# A Nanobody on a Cupin Domain: Questions at the Interface

The target is a bacterial cupin domain-containing protein, and its chosen site poses a mixed chemical problem. Greasy residues (Phe6, Leu11, Trp26, Leu108) lie among charged ones (Lys4, Glu14, Asp109, Lys116), beside strands whose backbone can hydrogen-bond. A binder must cover the first, answer the second and pair with the third.

Target: MDVKFFEFDKLPFEKVTDKVYRHYVWGEKIMLVYFKLEKGAIVPEHHHPNEQVTYILKGSVEVTTQGKKYVVKQGEVLILPANVPHRFEALEDCIDLDVFSPPRQDWLDGTDSYLKK

The binder is a nanobody, numbered sequentially along the chain, so the numbers are not those of a standard antibody scheme.

Starting design: EVQLVESGGGLVQPGGSLRLSCAASGRTFSILTMGWYRQAPGKGRELVAGIFAIGGRTGYADSVKGRFTISRDNAKNTLYLQMNSLRPEDTAVYYCAFGLGTGSMYKEESYQYWGQGTLVTVSS

Computed backbone of the complex, before any changes:
Amino acid sequence: MDVKFFEFDKLPFEKVTDKVYRHYVWGEKIMLVYFKLEKGAIVPEHHHPNEQVTYILKGSVEVTTQGKKYVVKQGEVLILPANVPHRFEALEDCIDLDVFSPPRQDWLDGTDSYLKK
Amino acid sequence: EVQLVESGGGLVQPGGSLRLSCAASGRTFSILTMGWYRQAPGKGRELVAGIFAIGGRTGYADSVKGRFTISRDNAKNTLYLQMNSLRPEDTAVYYCAFGLGTGSMYKEESYQYWGQGTLVTVSS
Repeated sequence: MDVKFFEFDKLPFEKVTDKVYRHYVWGEKIMLVYFKLEKGAIVPEHHHPNEQVTYILKGSVEVTTQGKKYVVKQGEVLILPANVPHRFEALEDCIDLDVFSPPRQDWLDGTDSYLKK
Repeated sequence: EVQLVESGGGLVQPGGSLRLSCAASGRTFSILTMGWYRQAPGKGRELVAGIFAIGGRTGYADSVKGRFTISRDNAKNTLYLQMNSLRPEDTAVYYCAFGLGTGSMYKEESYQYWGQGTLVTVSS
């Protein structure tokens, strides 16, 4: 398997839904995602088989999961185990760096319609 | 700069076969998504087949399933399309396309680099 090299910050954004944009790369076991969330952006409650690390680089998001709310701010990390339902709401304009393991196959197959509104 | 060059197009009788190749040249780059598109005269461009560089998962248009096979040679950085049991409706200009990341293989927006195209004519 060859080493992969990307100019990550220069990848074009995909608009996911209103106020939610992303670009990403993946390997065999890991996907790295750059989310741009405008204030008030909502990622509706969903779950997936991938473990998710959410690392907030700028701003803050409210994550609702397992009956609790977490306000995740710049410099903070939330780890969501596989299949745990979660909802995100951007409290301000945010940059959210997510890591998934394994990569989000639903995104790669184009079957992630639950995010499109 | 990356350039994609298709080859292997030509004239073939119905029921025949062709093998298209796509070679990439230029700066070193990582490609995560590769695909073949085609455009018949007066029609929009459509996906024929796609393949991911990681894991090798493939996808095909319904109209070509069972007849066409997409593949790649990682060592030569070359994309192939084996086209069997060709039909007159397969007549089109075929384009290879490479995506840097982000997006489904089924979306044209996932691809940033495109070849010039190679003509396939299937004529009885």

Structures and outcomes alike are computed, not measured: the effect of each sequence change is inferred from how a structure prediction model rates the interface.

In the starting model, the binder's CDR1 sets Leu32 on the target's Phe6, Val25 and Trp26. In CDR2, Phe52 and Ile54 cover Trp26, and Arg57 forms a salt bridge with Asp109. In CDR3, Leu100 packs on Leu11, Thr102 and Gly103 hydrogen-bond to Tyr24, and Lys107 pairs with Glu14.

## The CDR3 tip and the CDR1–CDR2 face

What do Thr102Ser and Ser104Arg, both in CDR3, do to the starting design?

Prediction: this mutant is less likely to bind, by the model, so the starting design remains the running best. Thr102 had packed on the target's Glu14, His23 and Tyr24 and hydrogen-bonded to Tyr24, while Ser104 made only light contact. Neither new residue is placed reliably. Arginine's bulk and charge may fit poorly where a small serine sat.

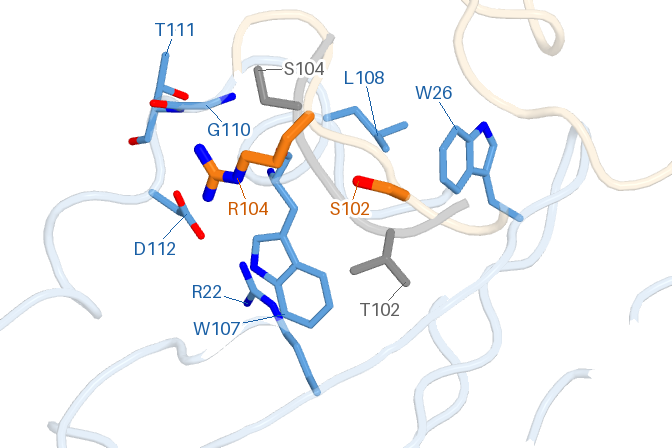
Close-up of Thr102Ser and Ser104Arg laid onto the earlier design's pose, with the old side chains gray, the new ones orange and target residues, including Trp107 and Leu108, blue. Only one of the repeated predictions is pictured each time, with dashes for its possible hydrogen bonds; the description keeps to bonds found in a majority of the models.

What follows from Phe29Asp in CDR1 together with Phe52Tyr in CDR2?

Prediction: this mutant is more likely to bind, by the model, and both mutations carry forward in the new running best. Phe29 had no steady target contact; Asp29 pairs backbone to backbone with the target's Phe5. Tyr52 still packs on Trp26 and Leu108, and its side chain adds a hydrogen bond to Leu108's backbone. Nearby, Ile31's backbone gains a hydrogen bond to Lys4, while Ser30 stops packing there. Tyrosine's mix of ring and hydroxyl plausibly helps, though the two mutations are not separated.

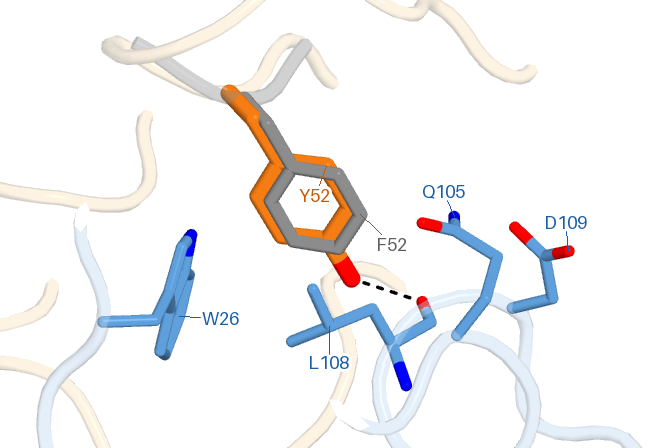
Close-up of Phe52Tyr near the target's Trp26, Gln105, Leu108 and Asp109.

Can CDR3 take Leu100Trp and Gly101Pro?

Prediction: less likely to bind, by the model; the running best is unchanged. Trp100 keeps Leu11 and adds Pro12, and Pro101 packs on Trp26, which Gly101 had only brushed. Yet the neighboring Thr102 loses its packing on His23 and both hydrogen bonds to Tyr24. Proline's rigidity may be what disturbs that neighbor.

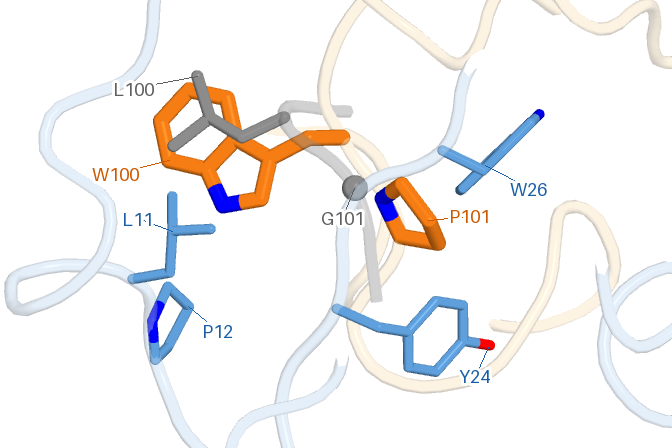
Close-up of Leu100Trp and Gly101Pro beside the target's Leu11, Pro12, Tyr24 and Trp26.

## The CDR1 edge and the middle of CDR3

How does the running best respond to Asp29Lys in CDR1 and Gly101Val in CDR3?

Prediction: the mutant is much less likely to bind, by the model, and neither mutation is kept. Asp29 had paired with Phe5 through its backbone, and Gly101 had lightly met Tyr24 and Trp26. The model no longer places either position dependably. One possible reason is the reversed charge at position 29, close to the target's Lys4.

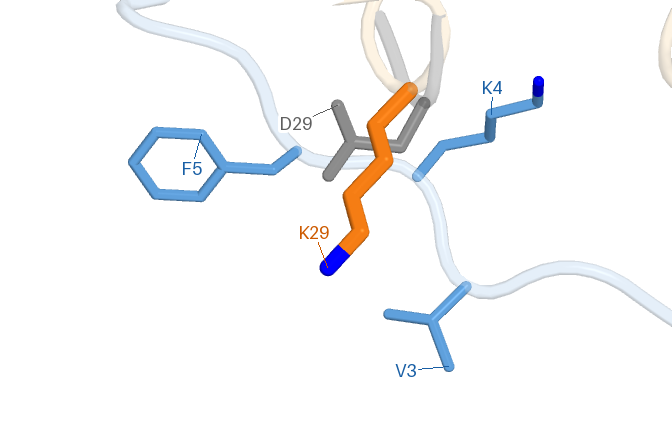
Close-up of Asp29Lys, with the target's Val3, Lys4 and Phe5.

What if Arg27Phe in CDR1 is combined with Gly103Met in CDR3?

Prediction: by the model, this is much less likely to bind, and the running best stands. Phe27 finds no steady contact. Met103 packs on Glu14, but Gly103's backbone hydrogen bond to Tyr24 disappears. So do the backbone bonds of Asp29 to Phe5 and Ile31 to Lys4, and the Thr102 side chain's bond to Tyr24. Methionine's bulk, where glycine has no side chain, may force part of this shift.

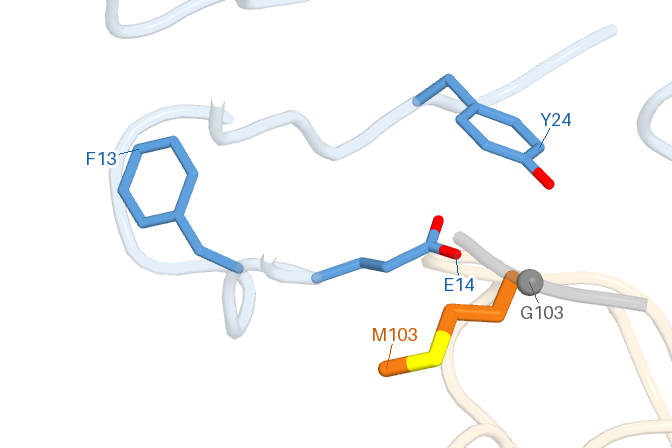
Close-up of Gly103Met near the target's Phe13, Glu14 and Tyr24.

Do Leu100Ser and Ser104Asp suit CDR3?

Prediction: this mutant is less likely to bind, by the model, and is set aside. Leu100 had packed on Leu11; Ser100 only grazes Leu11, Phe6 and Val25. Asp104 keeps Ser104's packing on Leu108 and adds Gly110, while Ser30 in CDR1 loses its hydrogen bond to Phe5's backbone. Serine is probably too short and polar to cover Leu11.

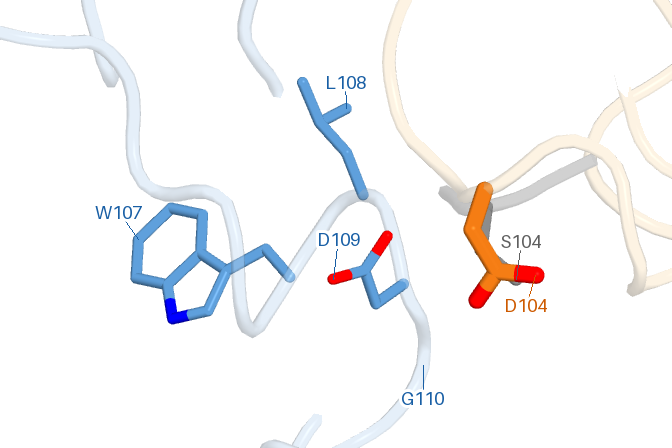
Close-up of Ser104Asp among the target's Trp107, Leu108, Asp109 and Gly110.

## Facing Asp109, Glu28 and Leu11

What becomes of the interface with Arg57Tyr in CDR2 and Met105Leu in CDR3?

Prediction: much less likely to bind, by the model, so the running best keeps Arg57 and Met105. Arg57 had held the target's Asp109 in a salt bridge; Tyr57 merely packs against it. Residue 105 lightly touches Leu108 before and after. The likely cost is the lost polar partner for a charged aspartate, although the pair is never split.

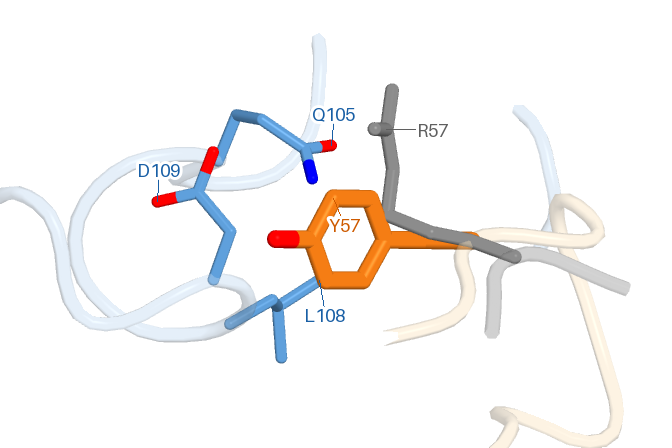
Close-up of Arg57Tyr facing the target's Gln105, Leu108 and Asp109.

Would Ile54Ala in CDR2 and Gly103Tyr in CDR3 be tolerated?

Prediction: by the model, the mutant is less likely to bind, and the running best does not change. Ala54 still packs on Gly27 and Glu28 and adds Met1. Tyr103 packs on Glu14 and its side chain bonds to Phe13's backbone, but Gly103's backbone bond to Tyr24 is gone. Thr102's side chain also turns from Tyr24's backbone to Pro12's. Tyrosine's size may push this stretch out of place.

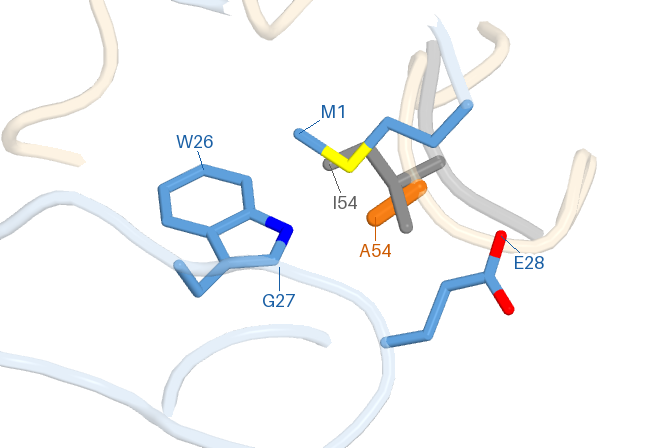
Close-up of Ile54Ala, with the target's Met1, Trp26, Gly27 and Glu28.

How do Leu32Ile in CDR1 and Leu100Asp in CDR3 fare?

Prediction: this pair makes binding much less likely, by the model, and both leucines stay. Leu32 had packed on Phe6, Val25 and Trp26, and Leu100 on Leu11; the mutant has no dependable placement for either position. A charged aspartate in place of a greasy side chain against Leu11 is a reasonable suspect.

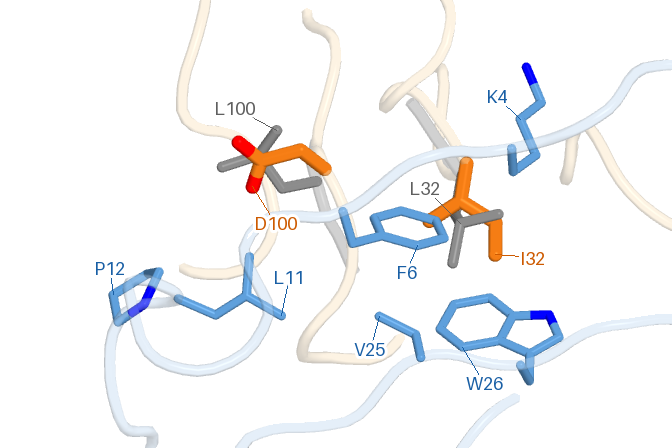
Close-up of Leu32Ile and Leu100Asp near target residues including Phe6, Leu11, Val25 and Trp26.

What do Arg57Gln in CDR2 and Leu100Tyr in CDR3 bring?

Prediction: the mutant is more likely to bind, by the model; both mutations join the running best. Gln57 trades the salt bridge for hydrogen bonds to Gln105 and Asp109. Tyr100 packs on Pro12 as well as Leu11. Leu32 gains packing on Lys4 and Ile54 on Trp26, though Thr102 gives up its backbone-to-backbone bond with Tyr24. Tyrosine's larger surface may help at position 100, but the credit cannot be divided.

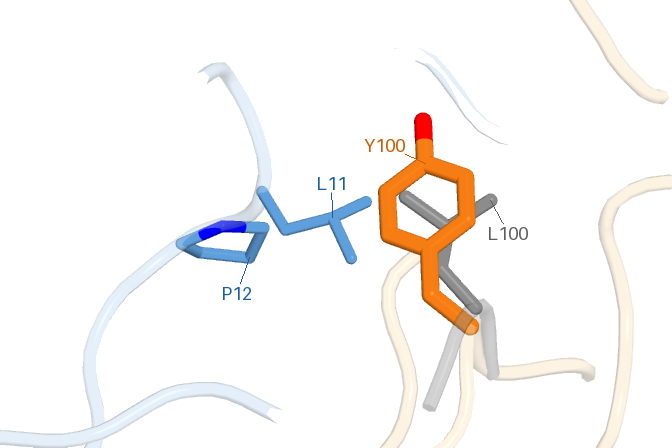
Close-up of Leu100Tyr against the target's Leu11 and Pro12.

## The Tyr24 strand and the CDR2 turn

Can Thr102His and Tyr106Leu replace their CDR3 neighbors?

Prediction: much less likely to bind, by the model, and the running best holds. Thr102 had packed on His23 and Tyr24 and bonded to Tyr24's backbone through its side chain; Tyr106 had packed on Asp109. Neither replacement is positioned with confidence. Histidine may simply be too large for threonine's place.

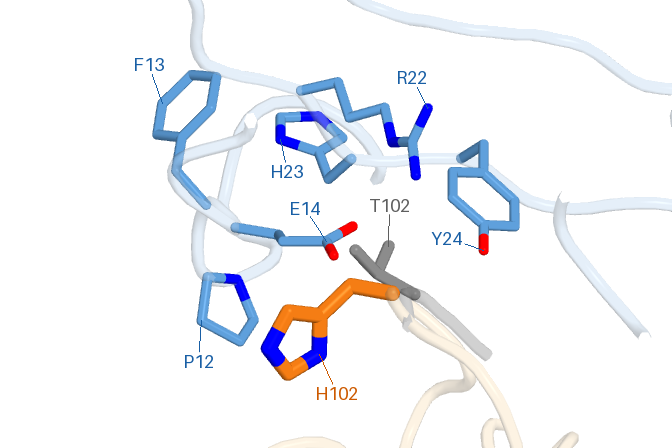
Close-up of Thr102His near target residues including Glu14, His23 and Tyr24.

What does Ala53Val in CDR2 do on its own?

Prediction: this single mutation makes the binder much less likely to bind, by the model, so Ala53 remains. Alanine and valine both make only slight contact with the target's Lys4. The one listed loss is Leu32's packing on Lys4, which seems too small to explain so large a drop. Valine's added bulk may matter in ways the contacts do not show.

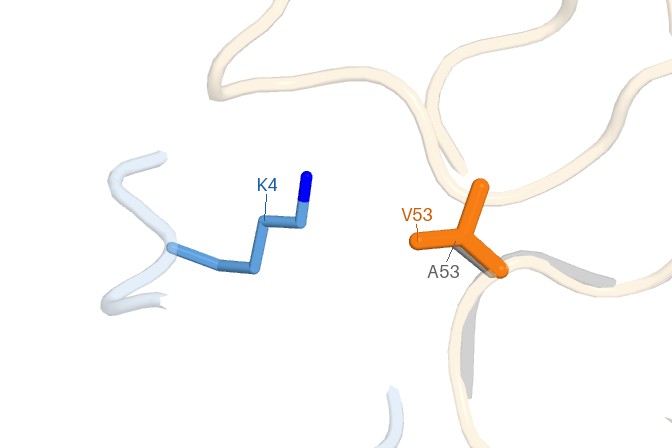
Close-up of Ala53Val beside the target's Lys4.

How does the design take Thr33Ser in CDR1 and Ile54Asp in CDR2?

Prediction: by the model, binding becomes much less likely; the running best is retained. Residue 33 lightly touches Trp26 either way. Ile54 had packed on Trp26, Gly27 and Glu28, whereas Asp54 keeps only Gly27. Leu32 leaves Lys4 and Gln112 leaves Pro12, while Thr102 regains its backbone pairing with Tyr24. A negative charge near the target's Glu28 is probably unwelcome.

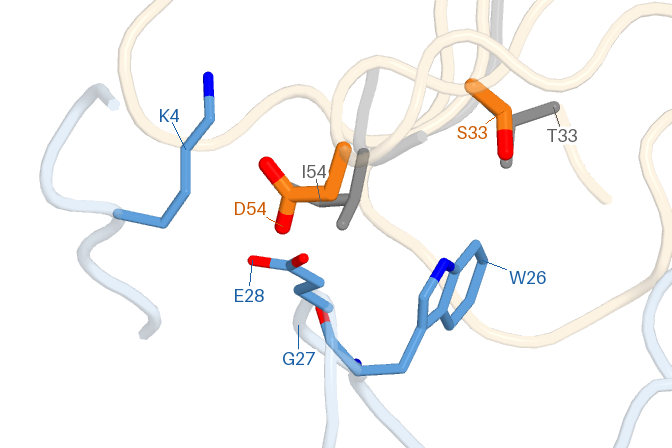
Close-up of Thr33Ser and Ile54Asp, with the target's Lys4, Trp26, Gly27 and Glu28.

What happens with Ala53Glu in CDR2 and Gly101Val in CDR3?

Prediction: the mutant is much less likely to bind, by the model, and is not carried forward. Ala53 had only skimmed Lys4, and Gly101 had done the same with Tyr24 and Trp26. The model commits to no reliable position for either new side chain. Both mutations add bulk where small residues sat, which may be the trouble.

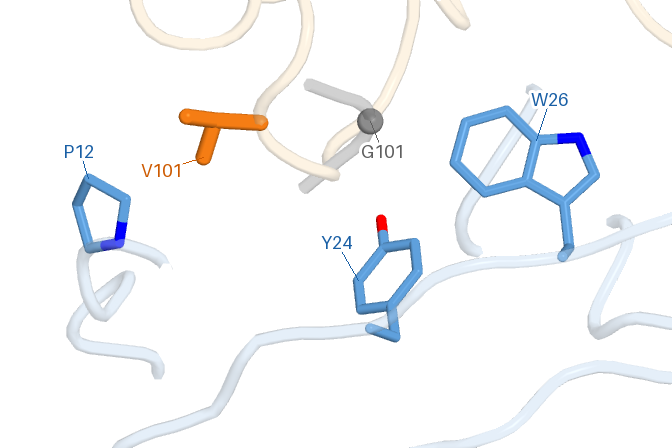
Close-up of Gly101Val near the target's Pro12, Tyr24 and Trp26.

What is the effect of Tyr52Gly in CDR2 with Lys107Arg in CDR3?

Prediction: much less likely to bind, by the model, leaving the running best as it was. Tyr52 had packed on Trp26 and Leu108 and bonded to Leu108's backbone; Lys107 had paired with Glu14. Neither new residue is placed with confidence. Glycine has no side chain to replace tyrosine's contacts, a likely loss, while arginine at least preserves the positive charge.

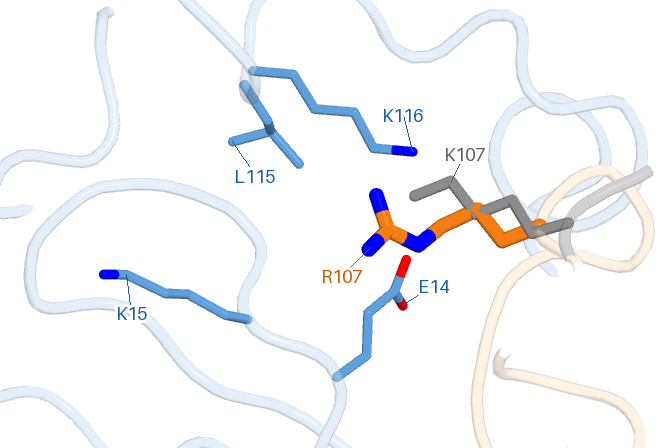
Close-up of Lys107Arg near the target's Glu14, Lys15, Leu115 and Lys116.

## CDR3 at Gly110, and its two flanks

What does Ser104Gly in CDR3 do alone?

Prediction: this mutant is more likely to bind, by the model, and Gly104 enters the running best. Ser104 had lightly touched Tyr24, Trp107, Leu108 and Gly110; Gly104 lightly touches only Tyr24. Fewer contacts do not explain a gain. Glycine's small size may let the loop settle better.

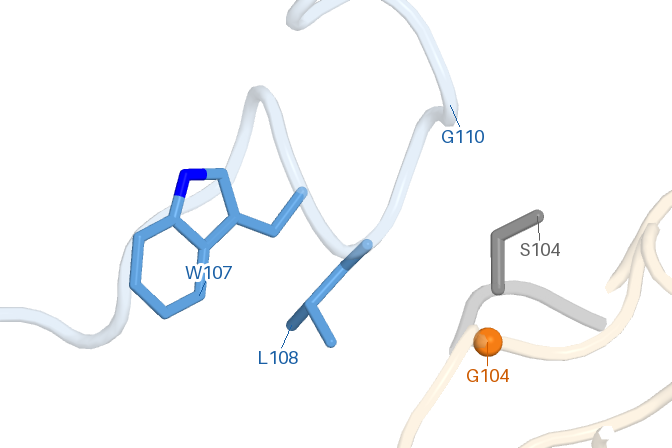
Close-up of Ser104Gly near the target's Trp107, Leu108 and Gly110.

Do Leu32Met in CDR1 and Thr102Leu in CDR3 keep the interface together?

Prediction: by the model, the mutant is much less likely to bind, and the running best persists. Met32 keeps Lys4, Phe6 and Trp26 but loses Val25. Leu102 packs on Pro12, His23 and Tyr24, yet the side-chain bond to Tyr24's backbone vanishes. Arg27's packing on Phe5 and Lys107's salt bridge with Glu14 go too. Leucine's lack of a hydroxyl accounts for at least the missing bond at 102.

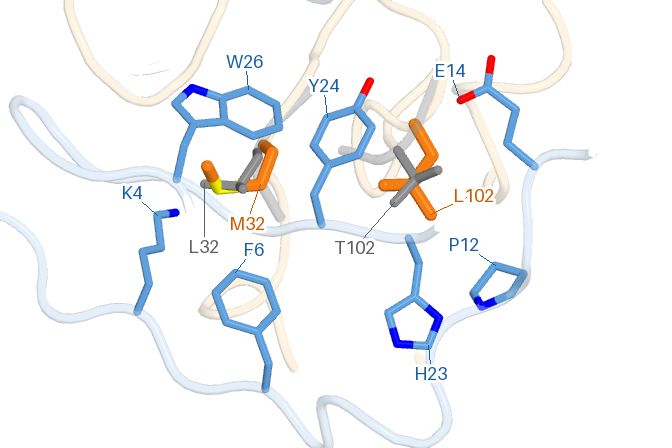
Close-up of Leu32Met and Thr102Leu near target residues including Phe6, His23, Tyr24 and Trp26.

How does the running best take Asp29Thr in CDR1 and Tyr100Ile in CDR3?

Prediction: much less likely to bind, by the model, so Asp29 and Tyr100 stay. Thr29 keeps the backbone pairing with Phe5, and Ile100 still packs on Leu11 and Pro12. Only Ile54's packing on Trp26 is lost. These contacts do not account for the size of the drop; the missing aromatic ring at 100 is one possibility.

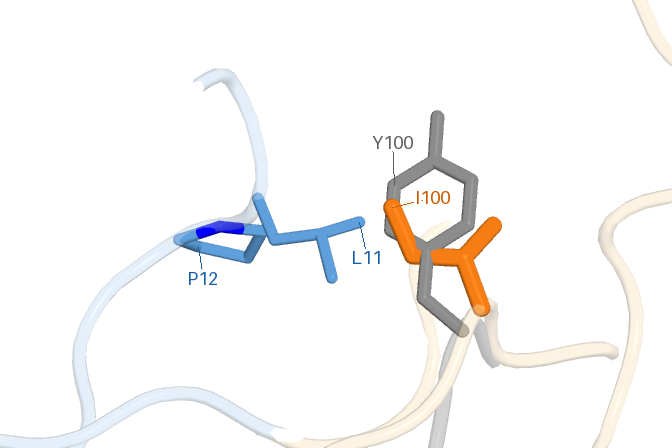
Close-up of Tyr100Ile with the target's Leu11 and Pro12.

The overall best is therefore the starting design with Phe29Asp, Phe52Tyr, Arg57Gln, Leu100Tyr and Ser104Gly. By the model, it is much more likely to bind than the start.

Final design: EVQLVESGGGLVQPGGSLRLSCAASGRTDSILTMGWYRQAPGKGRELVAGIYAIGGQTGYADSVKGRFTISRDNAKNTLYLQMNSLRPEDTAVYYCAFGYGTGGMYKEESYQYWGQGTLVTVSS

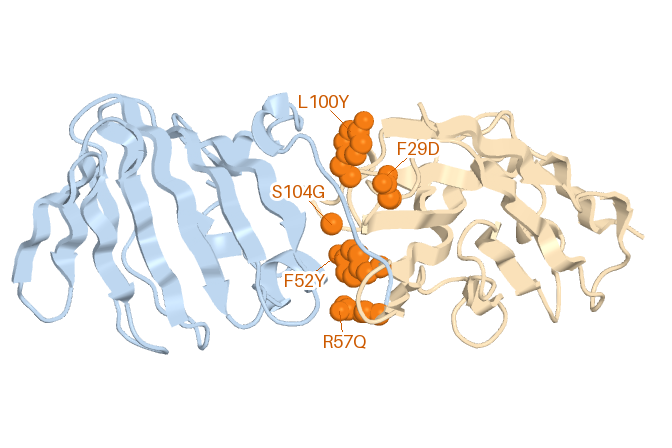
The whole final complex, with the target pale blue, the binder pale orange and the side chains that differ from the start shown as orange spheres.

## What this target wants from a binder

The predictions favor a greasy and aromatic core with polar edges. In CDR1, they favor leucine at 32 over Phe6, Val25 and Trp26, and aspartate at 29, whose backbone pairs with Phe5. In CDR2, they favor tyrosine at 52 for Trp26 and Leu108, isoleucine at 54 beside Trp26 and Glu28, and a polar side chain at 57 that can answer Asp109.

In CDR3, tyrosine at 100 suits Leu11 and Pro12, and threonine at 102 both packs and hydrogen-bonds at Tyr24. Lysine at 107 offers Glu14 a positive charge. Glycine is favored at 101, 103 and 104, where every larger replacement tried at 101 or 103 came with a worse prediction.

The things to avoid are bulk at 53, 101 and 103, acidic residues at 54 and 100, and loss of the aromatic ring at 52. Only Ala53Val and Ser104Gly were tested alone, so those two lessons are the clearest. The rest come from paired mutations and remain provisional, and all of them await measurement.